The surface this antibody Fv covers is a largely helical face of the Myb-like domain of the RNA polymerase I termination factor from Saccharomyces cerevisiae. It combines aromatic and aliphatic side chains with charged neighbors and adjoining loops. All structures and binding effects described here come from computation, not measurement.

Target sequence: KFTPSEENALDQFIEEYMKIRGLDRRQMCERIWSTDGVIRDGFWANISKVLPYRTRSSIYKHIRRKY

Starting Fv: VH: EVQLVESGGGLVQPGGSLRLSCAASGFNFYLAYMNWVRQAPGKGLEWVGQIYPETYGYTTHYAESVKGRFTISRDDSKNSLYLQMNSLKTEDTAVYYCARFVIFLKAFDYWGQGTTVTVSS VL: DIVMTQTPLSLSVTPGQPASISCKSSQSLLDSYGINYLNWVLQKPGQSPQRLIYEASHRFSGVPDRFSGSGSGTDFTLKISRVEAEDVGVYYCMQAVGLTTFGQGTKLEIK

Folding the sequences together gives this model.
């Protein structure tokens, strides 16, 4: 279960990512939910670094549930 | 708007100490990866060191040229980054910049104006 | 440490003419996702460094489109298609794949 502080950290990462990559919310959701073999810019690897004590799987599930 | 403002530079003799500060505003400082970069007169940029957020236990890394003499710290409650410089040498004379690191770009997106340290007899 | 080598170290250009700066890294900056983590930084006279290019070829917001970056692996190039007076300064390549290192800088002047 993620704390409010942890959720804020993940949200800020996504906001900065969207701003730099020029993505609106719809486009961000499409990236988050894409499961094909399309090359990613390392989004999942990098967002996992925001909370290094959490498993990549737990962050993945949390983000997809939220978006 | 993001702002980084360094202070604390000055003239100091070899062997002396100085403490630099970087005041941050316009972003969530406690989440930021922060760095010090210096530039000797007429020379290029040289990375000094970095400090990670609390989620990484405030881990620090340093350039070999400053290991054991310089210490980076932060106070997230004051939105401030610090560089403690001990056993200063004339080759430490430089403008010192703080810079914010964007982890997914592996790049600095904002730099402060710099503060000048002169180490001279 | 990853060594960054720039050429030339100094460049004098007539206004309106192109400029090109090379940066070579001692190790590949290409990750498993196909991203080249090579950055360009500009320092104008009397100013602090400022962001220019990330991921070898992407301009930060506000950077004019006359700036373009290219390259992959260990060999990278920054080009200015038509140099303007405001482009004067020192250009640095840098990487943070390992501990951060910068190239020596290339001073761009108008002649």
């Amino acid at each position: 279960k993620f704390t409010p502080s942890e959720e804020n950290a993940l949200d800020q990462f996504i906001e900065e990512y969207m701003k730099i990559r020029g993505l609106d919310r719809r486009q961000m959701c499409e990236r988050i939910w894409s499961t094909d073999g399309v090359i990613r810019d390392g989004f999942w690897a990098n967002i996992s670094k925001v909370l290094p004590y959490r498993t990549r799987s737990s962050i993945y599930k949390h983000i997809r549930r939220k978006y | 708007e993001v702002q980084l403002v360094e202070s604390g530079g000055g003239l100091v003799q070899p062997g002396g100490s100085l403490r630099l500060s970087c005041a941050a505003s316009g972003f969530n400082f406690y989440l930021a990866y922060m760095n010090w970069v210096r530039q000797a007169p007429g020379k290029g940029l040289e990375w000094v060191g970095q400090i990670y957020p609390e989620t990484y236990g405030y881990t620090t890394h340093y350039a070999e040229s400053v290991k054991g003499r310089f210490t980076i710290s932060r106070d997230d409650s004051k939105n401030s980054l610090y560089l403690q410089m001990n056993s200063l040498k004339t080759e430490d004379t430089a403008v010192y910049y703080c810079a914010r690191f964007v982890i997914f770009l592996k790049a600095f997106d904002y730099w402060g104006q710099g503060t000048t340290v002169t180490v001279s007899s | 440490d990853i060594v960054m080598t720039q050429t030339p170290l100094s460049l004098s250009v007539t206004p309106g003419q192109p400029a090109s700066i090379s940066c070579k890294s001692s190790q590949s900056l290409l990750d498993s996702y196909g991203i080249n983590y090579l950055n360009w930084v500009l320092q104008k006279p009397g100013q602090s460094p400022q962001r220019l290019i990330y991921e070898a070829s992407h301009r930060f917001s506000g950077v004019p489109d006359r700036f373009s970056g290219s390259g992959s692996g260990t060999d990278f190039t920054l080009k200015i298609s038509r140099v303007e007076a405001e482009d004067v300064g020192v250009y640095y390549c840098m990487q943070a794949v390992g501990l951060t290192t910068f190239g020596q800088g290339t001073k761009l002047e108008i002649k």

Binder residues are marked HC (heavy chain) or LC (light chain), and unmarked residues belong to the target. Numbering is sequential along each chain. Each candidate is compared with the parent sequence, the best design up to that point.

HC F104M/L105I, in CDR-H3, is predicted to bind worse. The phenylalanine lies against target F13, E16, Y17, I20 and N46, whereas methionine reaches only F13 and Y17. Either side chain at HC 105 meets I20. Losing the broad ring is the likelier cause, though the changes are not separated.

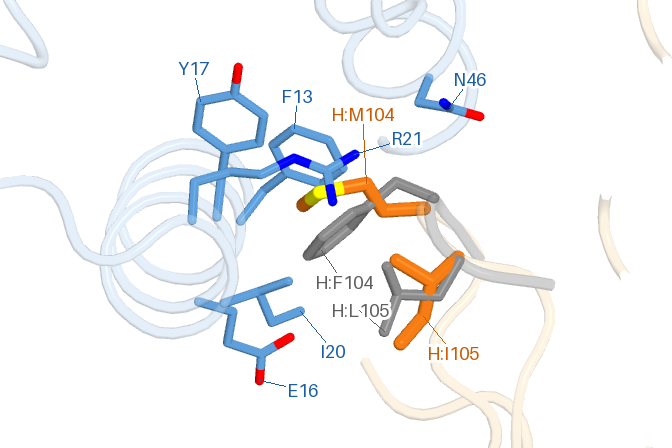
HC F104M/L105I near F13, Y17 and I20, with old side chains gray, new ones orange and target residues blue. These views use one predicted model apiece and draw its polar contacts as dashes; the discussion ignores those that don't recur across predictions.

HC T55V, in CDR-H2, is computed to be unfavorable. Replacing the hydroxyl with a methyl shifts this residue from Y53 to S5 and L51. Its neighbor HC Y56 loses its hold on K49, including a hydrogen bond to the backbone, which may account for the decline.

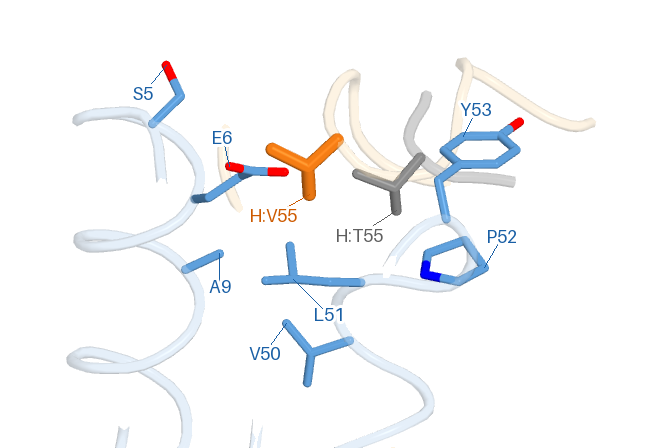
HC T55V beside target S5, L51, P52 and Y53.

HC Y30H, in CDR-H1, is predicted to be tolerated, without gain. Histidine only grazes N8, to which tyrosine forms a hydrogen bond, and the HC R100 salt bridge to E16 also disappears. Wider contact by LC Y33 with I39, D41 and A45 may compensate. The starting Fv remains the parent sequence.

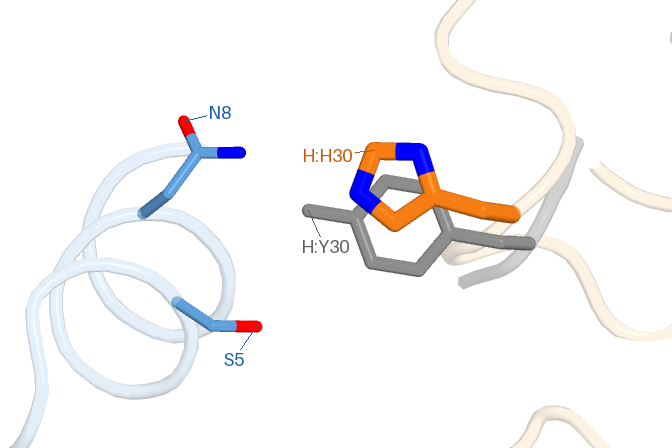
HC Y30H with target S5 and N8.

HC L105I/LC Y37H is predicted to boost binding greatly and becomes the parent sequence. Isoleucine rests against I20, as leucine does. In CDR-L1, histidine gives up the tyrosine's marginal contact with D41, while LC Y33 gains contact with that aspartate. These small shifts do not explain so large an effect, and neither change can be credited alone.

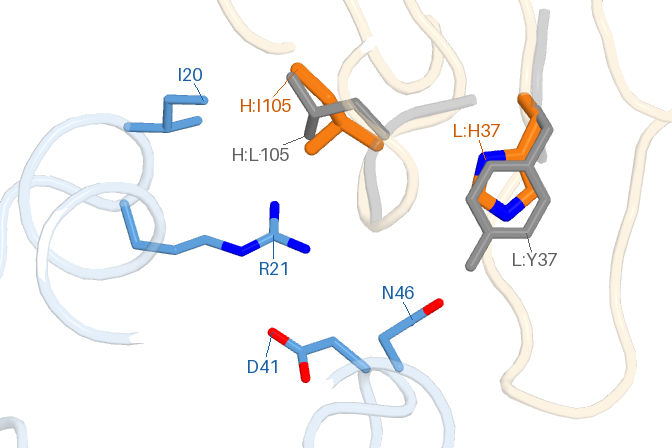
HC L105I/LC Y37H with target I20, R21, D41 and N46.

HC T55V/F104Q/K106Q with LC Y33H is strongly disfavored by the calculation. Glutamine at HC 104 loses N46 and puts a polar amide among F13, Y17 and I20, plausibly a poor substitute for a ring. Histidine at LC 33 keeps G42 but loses R40 and D41. The valine adds contact with Y53, and HC K106Q removes a positive charge near K49, but any benefit is outweighed.

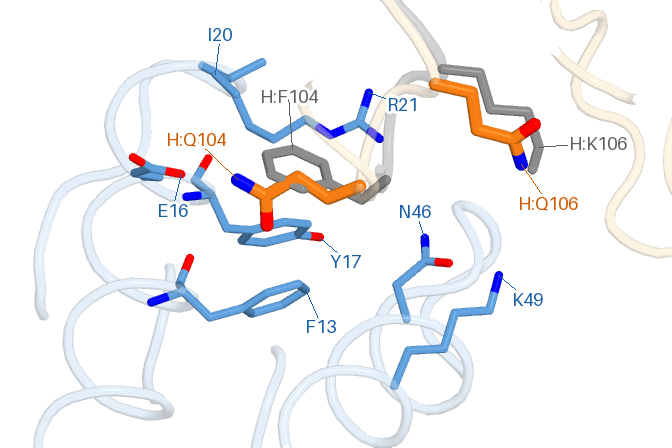
HC F104Q/K106Q among target F13, Y17, I20, N46 and K49.

HC L31V/LC E55W is computed to be neutral and is not kept. The shorter valine in CDR-H1 retains A9 but no longer reaches Q12. In CDR-L2, tryptophan trades a salt bridge with R21 for packing against R21 and D41, so gains and losses may cancel.

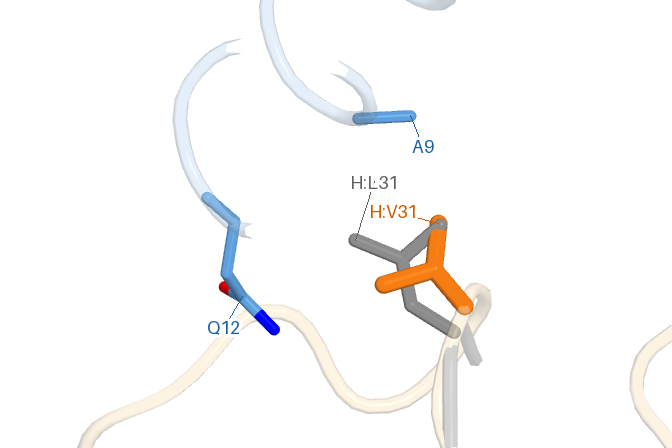
HC L31V next to target A9 and Q12.

HC Y30H/T55F/I105E with LC Y33D is predicted to be severely damaging. The complex cannot be modelled reliably, so the new contacts are unknown. In the parent sequence, HC I105 meets hydrophobic I20 and LC Y33 lies against acidic D41. Both seem poor places for a carboxylate, though no single change is isolated.

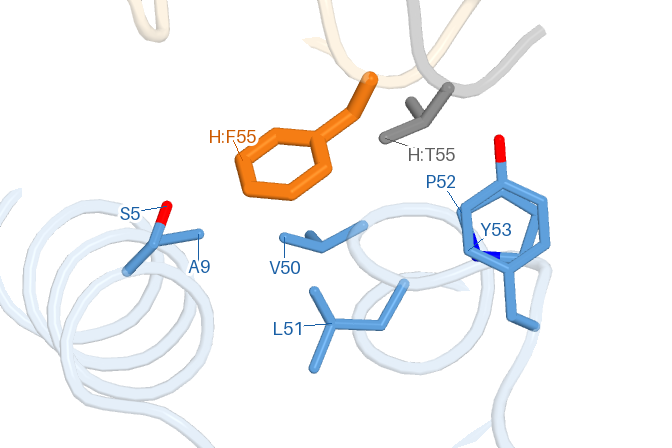
HC T55F with target L51, P52 and Y53.

HC I103W/D109N leaves predicted binding about the same, and the parent sequence stays. Tryptophan presses against F13, N46, K49 and V50, a patch that isoleucine only skims. Asparagine replaces a negative charge near E16 with a hydrogen bond to it. These apparent gains may be offset in CDR-H2, which loses packing against P52 and K49.

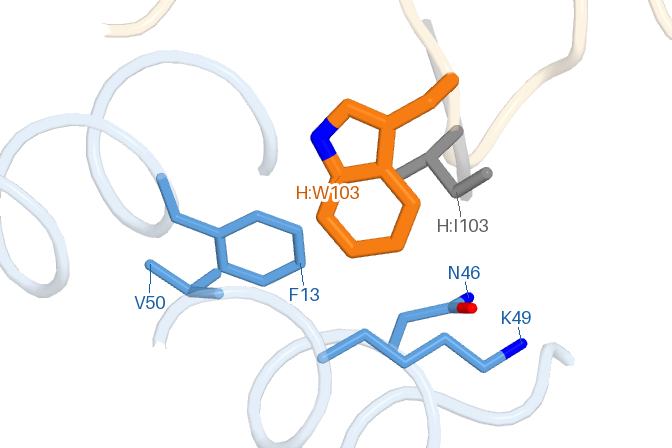
HC I103W facing target F13, N46, K49 and V50.

HC N28T, in CDR-H1, is neither favored nor disfavored by the calculation and is set aside. Threonine packs less against Q12 but still forms a hydrogen bond to it, so the two small polar residues appear interchangeable.

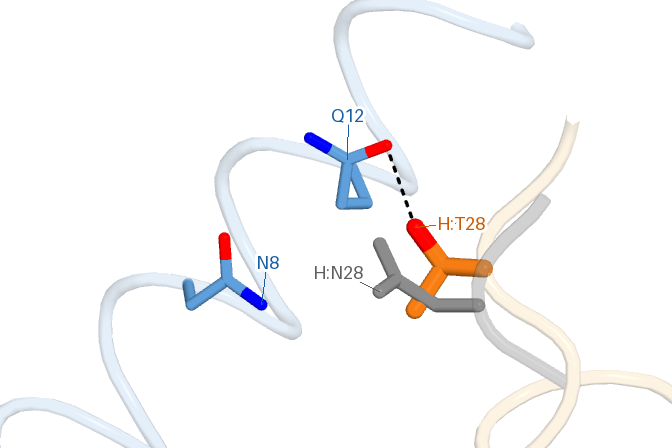
HC N28T beside target N8 and Q12.

HC N28L is predicted to bind slightly better and is carried forward. Leucine lies against Q12 without a hydrogen bond, and the bond from HC Y30 to N8 also goes. Nonpolar contact with the glutamine side chain apparently serves at least as well, perhaps because hydrogen bonds here compete with water.

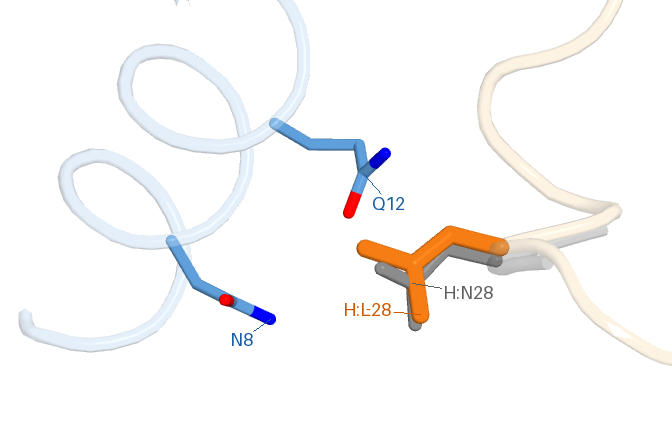
HC N28L beside target N8 and Q12.

HC I103F is computed to make little difference and does not replace the parent sequence. The ring engages F13, N46, K49 and V50 more fully than isoleucine, while HC Y56 loses its packing against K49. As with tryptophan, contact gained here may be paid for nearby.

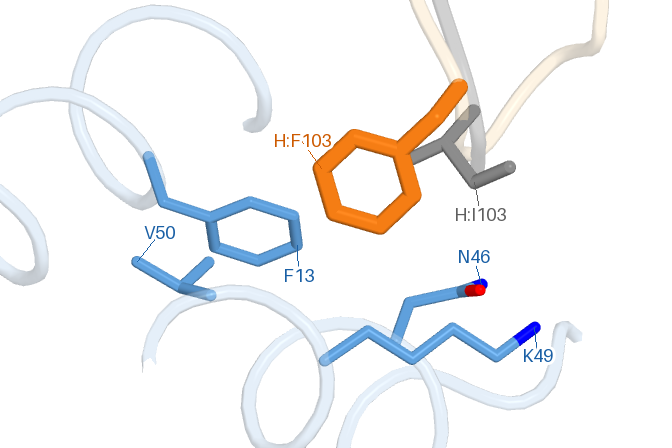
HC I103F facing target F13, N46, K49 and V50.

HC L28T/LC I35T is predicted to be tolerated but is not adopted. Threonine at HC 28 exchanges packing for a hydrogen bond to Q12. Threonine at LC 35 does not maintain the isoleucine's contact with D41, and LC Y33 also lets go of that residue, at no evident net cost.

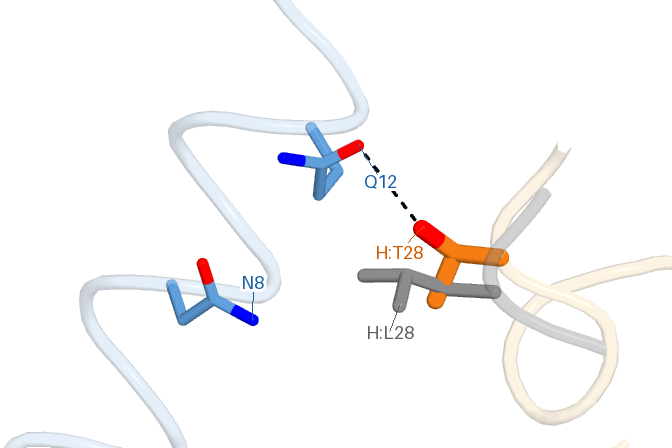
HC L28T with target N8 and Q12.

LC I35T alone is computed to be neutral, leaving the parent sequence in place. Its contact with D41 again disappears, which suggests that the isoleucine contributes little against this charged loop residue.

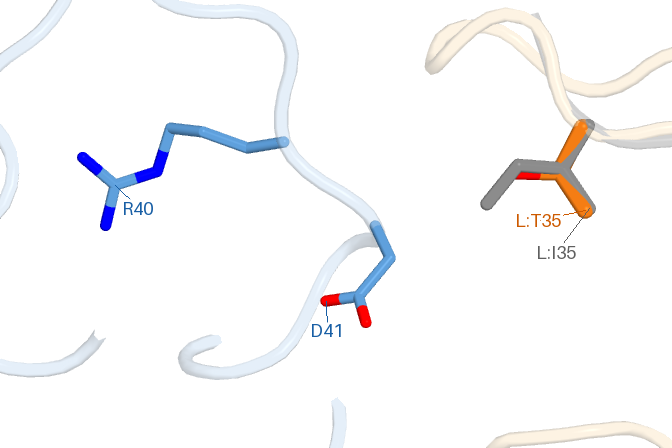
LC I35T near target R40 and D41.

HC T55V/I103F with LC H58N/G98K is slightly favored by the calculation and becomes the parent sequence. Valine keeps the threonine's contact with P52, and phenylalanine covers F13, N46, K49 and V50. LC N58 just brushes R21, while LC 98, in CDR-L3, has no stable target contact before or after. Alone, HC I103F is neutral and HC T55V is unfavorable in the starting Fv, so the gain may reflect the LC changes or the combination.

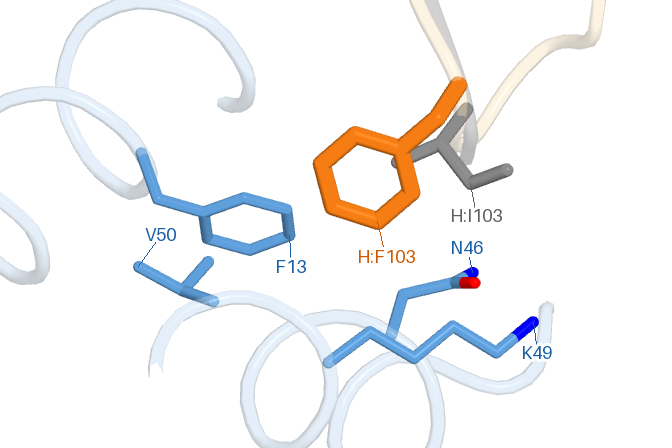
HC I103F among target F13, N46, K49 and V50.

HC L28T/Y30S/Y52L with LC V97T is predicted to bind about as well as the parent sequence, which is retained. Threonine again forms a hydrogen bond to Q12, and serine drops the tyrosine's faint contacts with S5, N8 and A9. HC 52 and LC 97 make no lasting target contact in either form, consistent with the lack of effect.

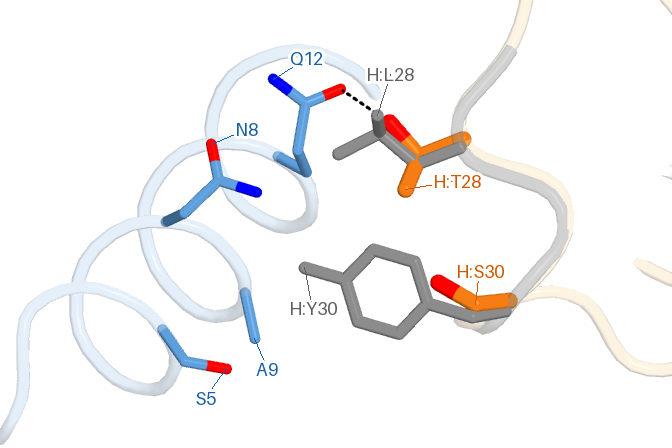
HC L28T/Y30S with target S5, N8, A9 and Q12.

HC Y56W has no clear effect on computed binding and is not kept. Tryptophan preserves the hydrogen bond to the K49 backbone and the contact with P52, and adds packing against K49. Elsewhere, HC R100 loses its salt bridge to E16 and HC V102 loses I20, possibly cancelling the gain.

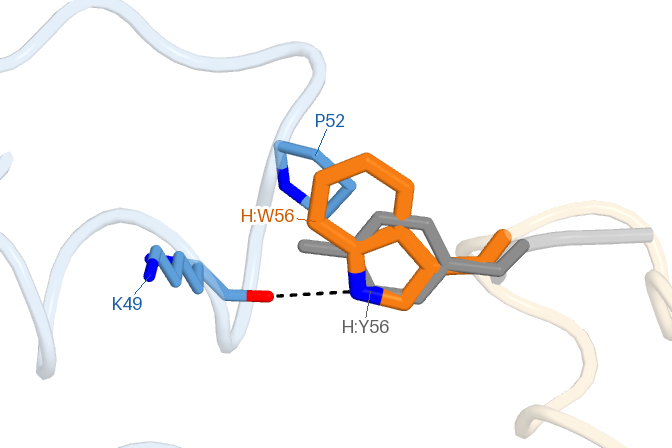
HC Y56W against target K49 and P52.

The best design overall carries HC N28L/T55V/I103F/L105I and LC Y37H/H58N/G98K, and is predicted to bind far better than the starting Fv.

Final Fv: VH: EVQLVESGGGLVQPGGSLRLSCAASGFLFYLAYMNWVRQAPGKGLEWVGQIYPEVYGYTTHYAESVKGRFTISRDDSKNSLYLQMNSLKTEDTAVYYCARFVFFIKAFDYWGQGTTVTVSS VL: DIVMTQTPLSLSVTPGQPASISCKSSQSLLDSYGINHLNWVLQKPGQSPQRLIYEASNRFSGVPDRFSGSGSGTDFTLKISRVEAEDVGVYYCMQAVKLTTFGQGTKLEIK

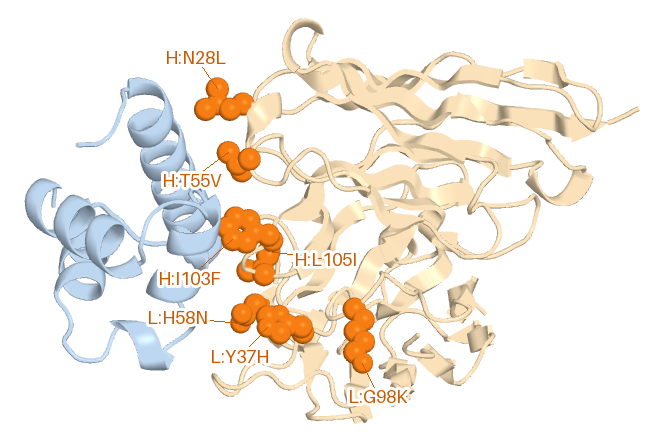
The final complex, with the target pale blue, the binder pale orange and side chains that differ from the start as orange spheres.

The predictions favor a hydrophobic CDR-H3 spread over target F13, Y17 and I20. In the confidently modelled final interface, HC F104 spans this patch, with HC V102 and HC I105 against I20. HC I105 and LC H37 are best kept together, since the largest predicted gain belongs to the pair. An aromatic residue at HC 103 extends coverage to V50, though it brings no clear benefit alone.

Around this center, HC R100 and LC E55 supply opposite charges for E16 and R21, although some neutral candidates lack one of these salt bridges. HC Y56 and LC Y54 form hydrogen bonds to the backbones of K49 and I20, and LC Y33 covers the loop around D41 and G42. Leucine is slightly preferred at HC 28, HC 56 also accepts tryptophan, and HC 30 and LC 35 tolerate smaller, polar residues. Valine at HC 55 needs checking in each new background. The changes to avoid, on evidence from combined changes only, are nonaromatic replacements of HC F104, an acid at HC 105, and histidine or aspartate in place of LC Y33.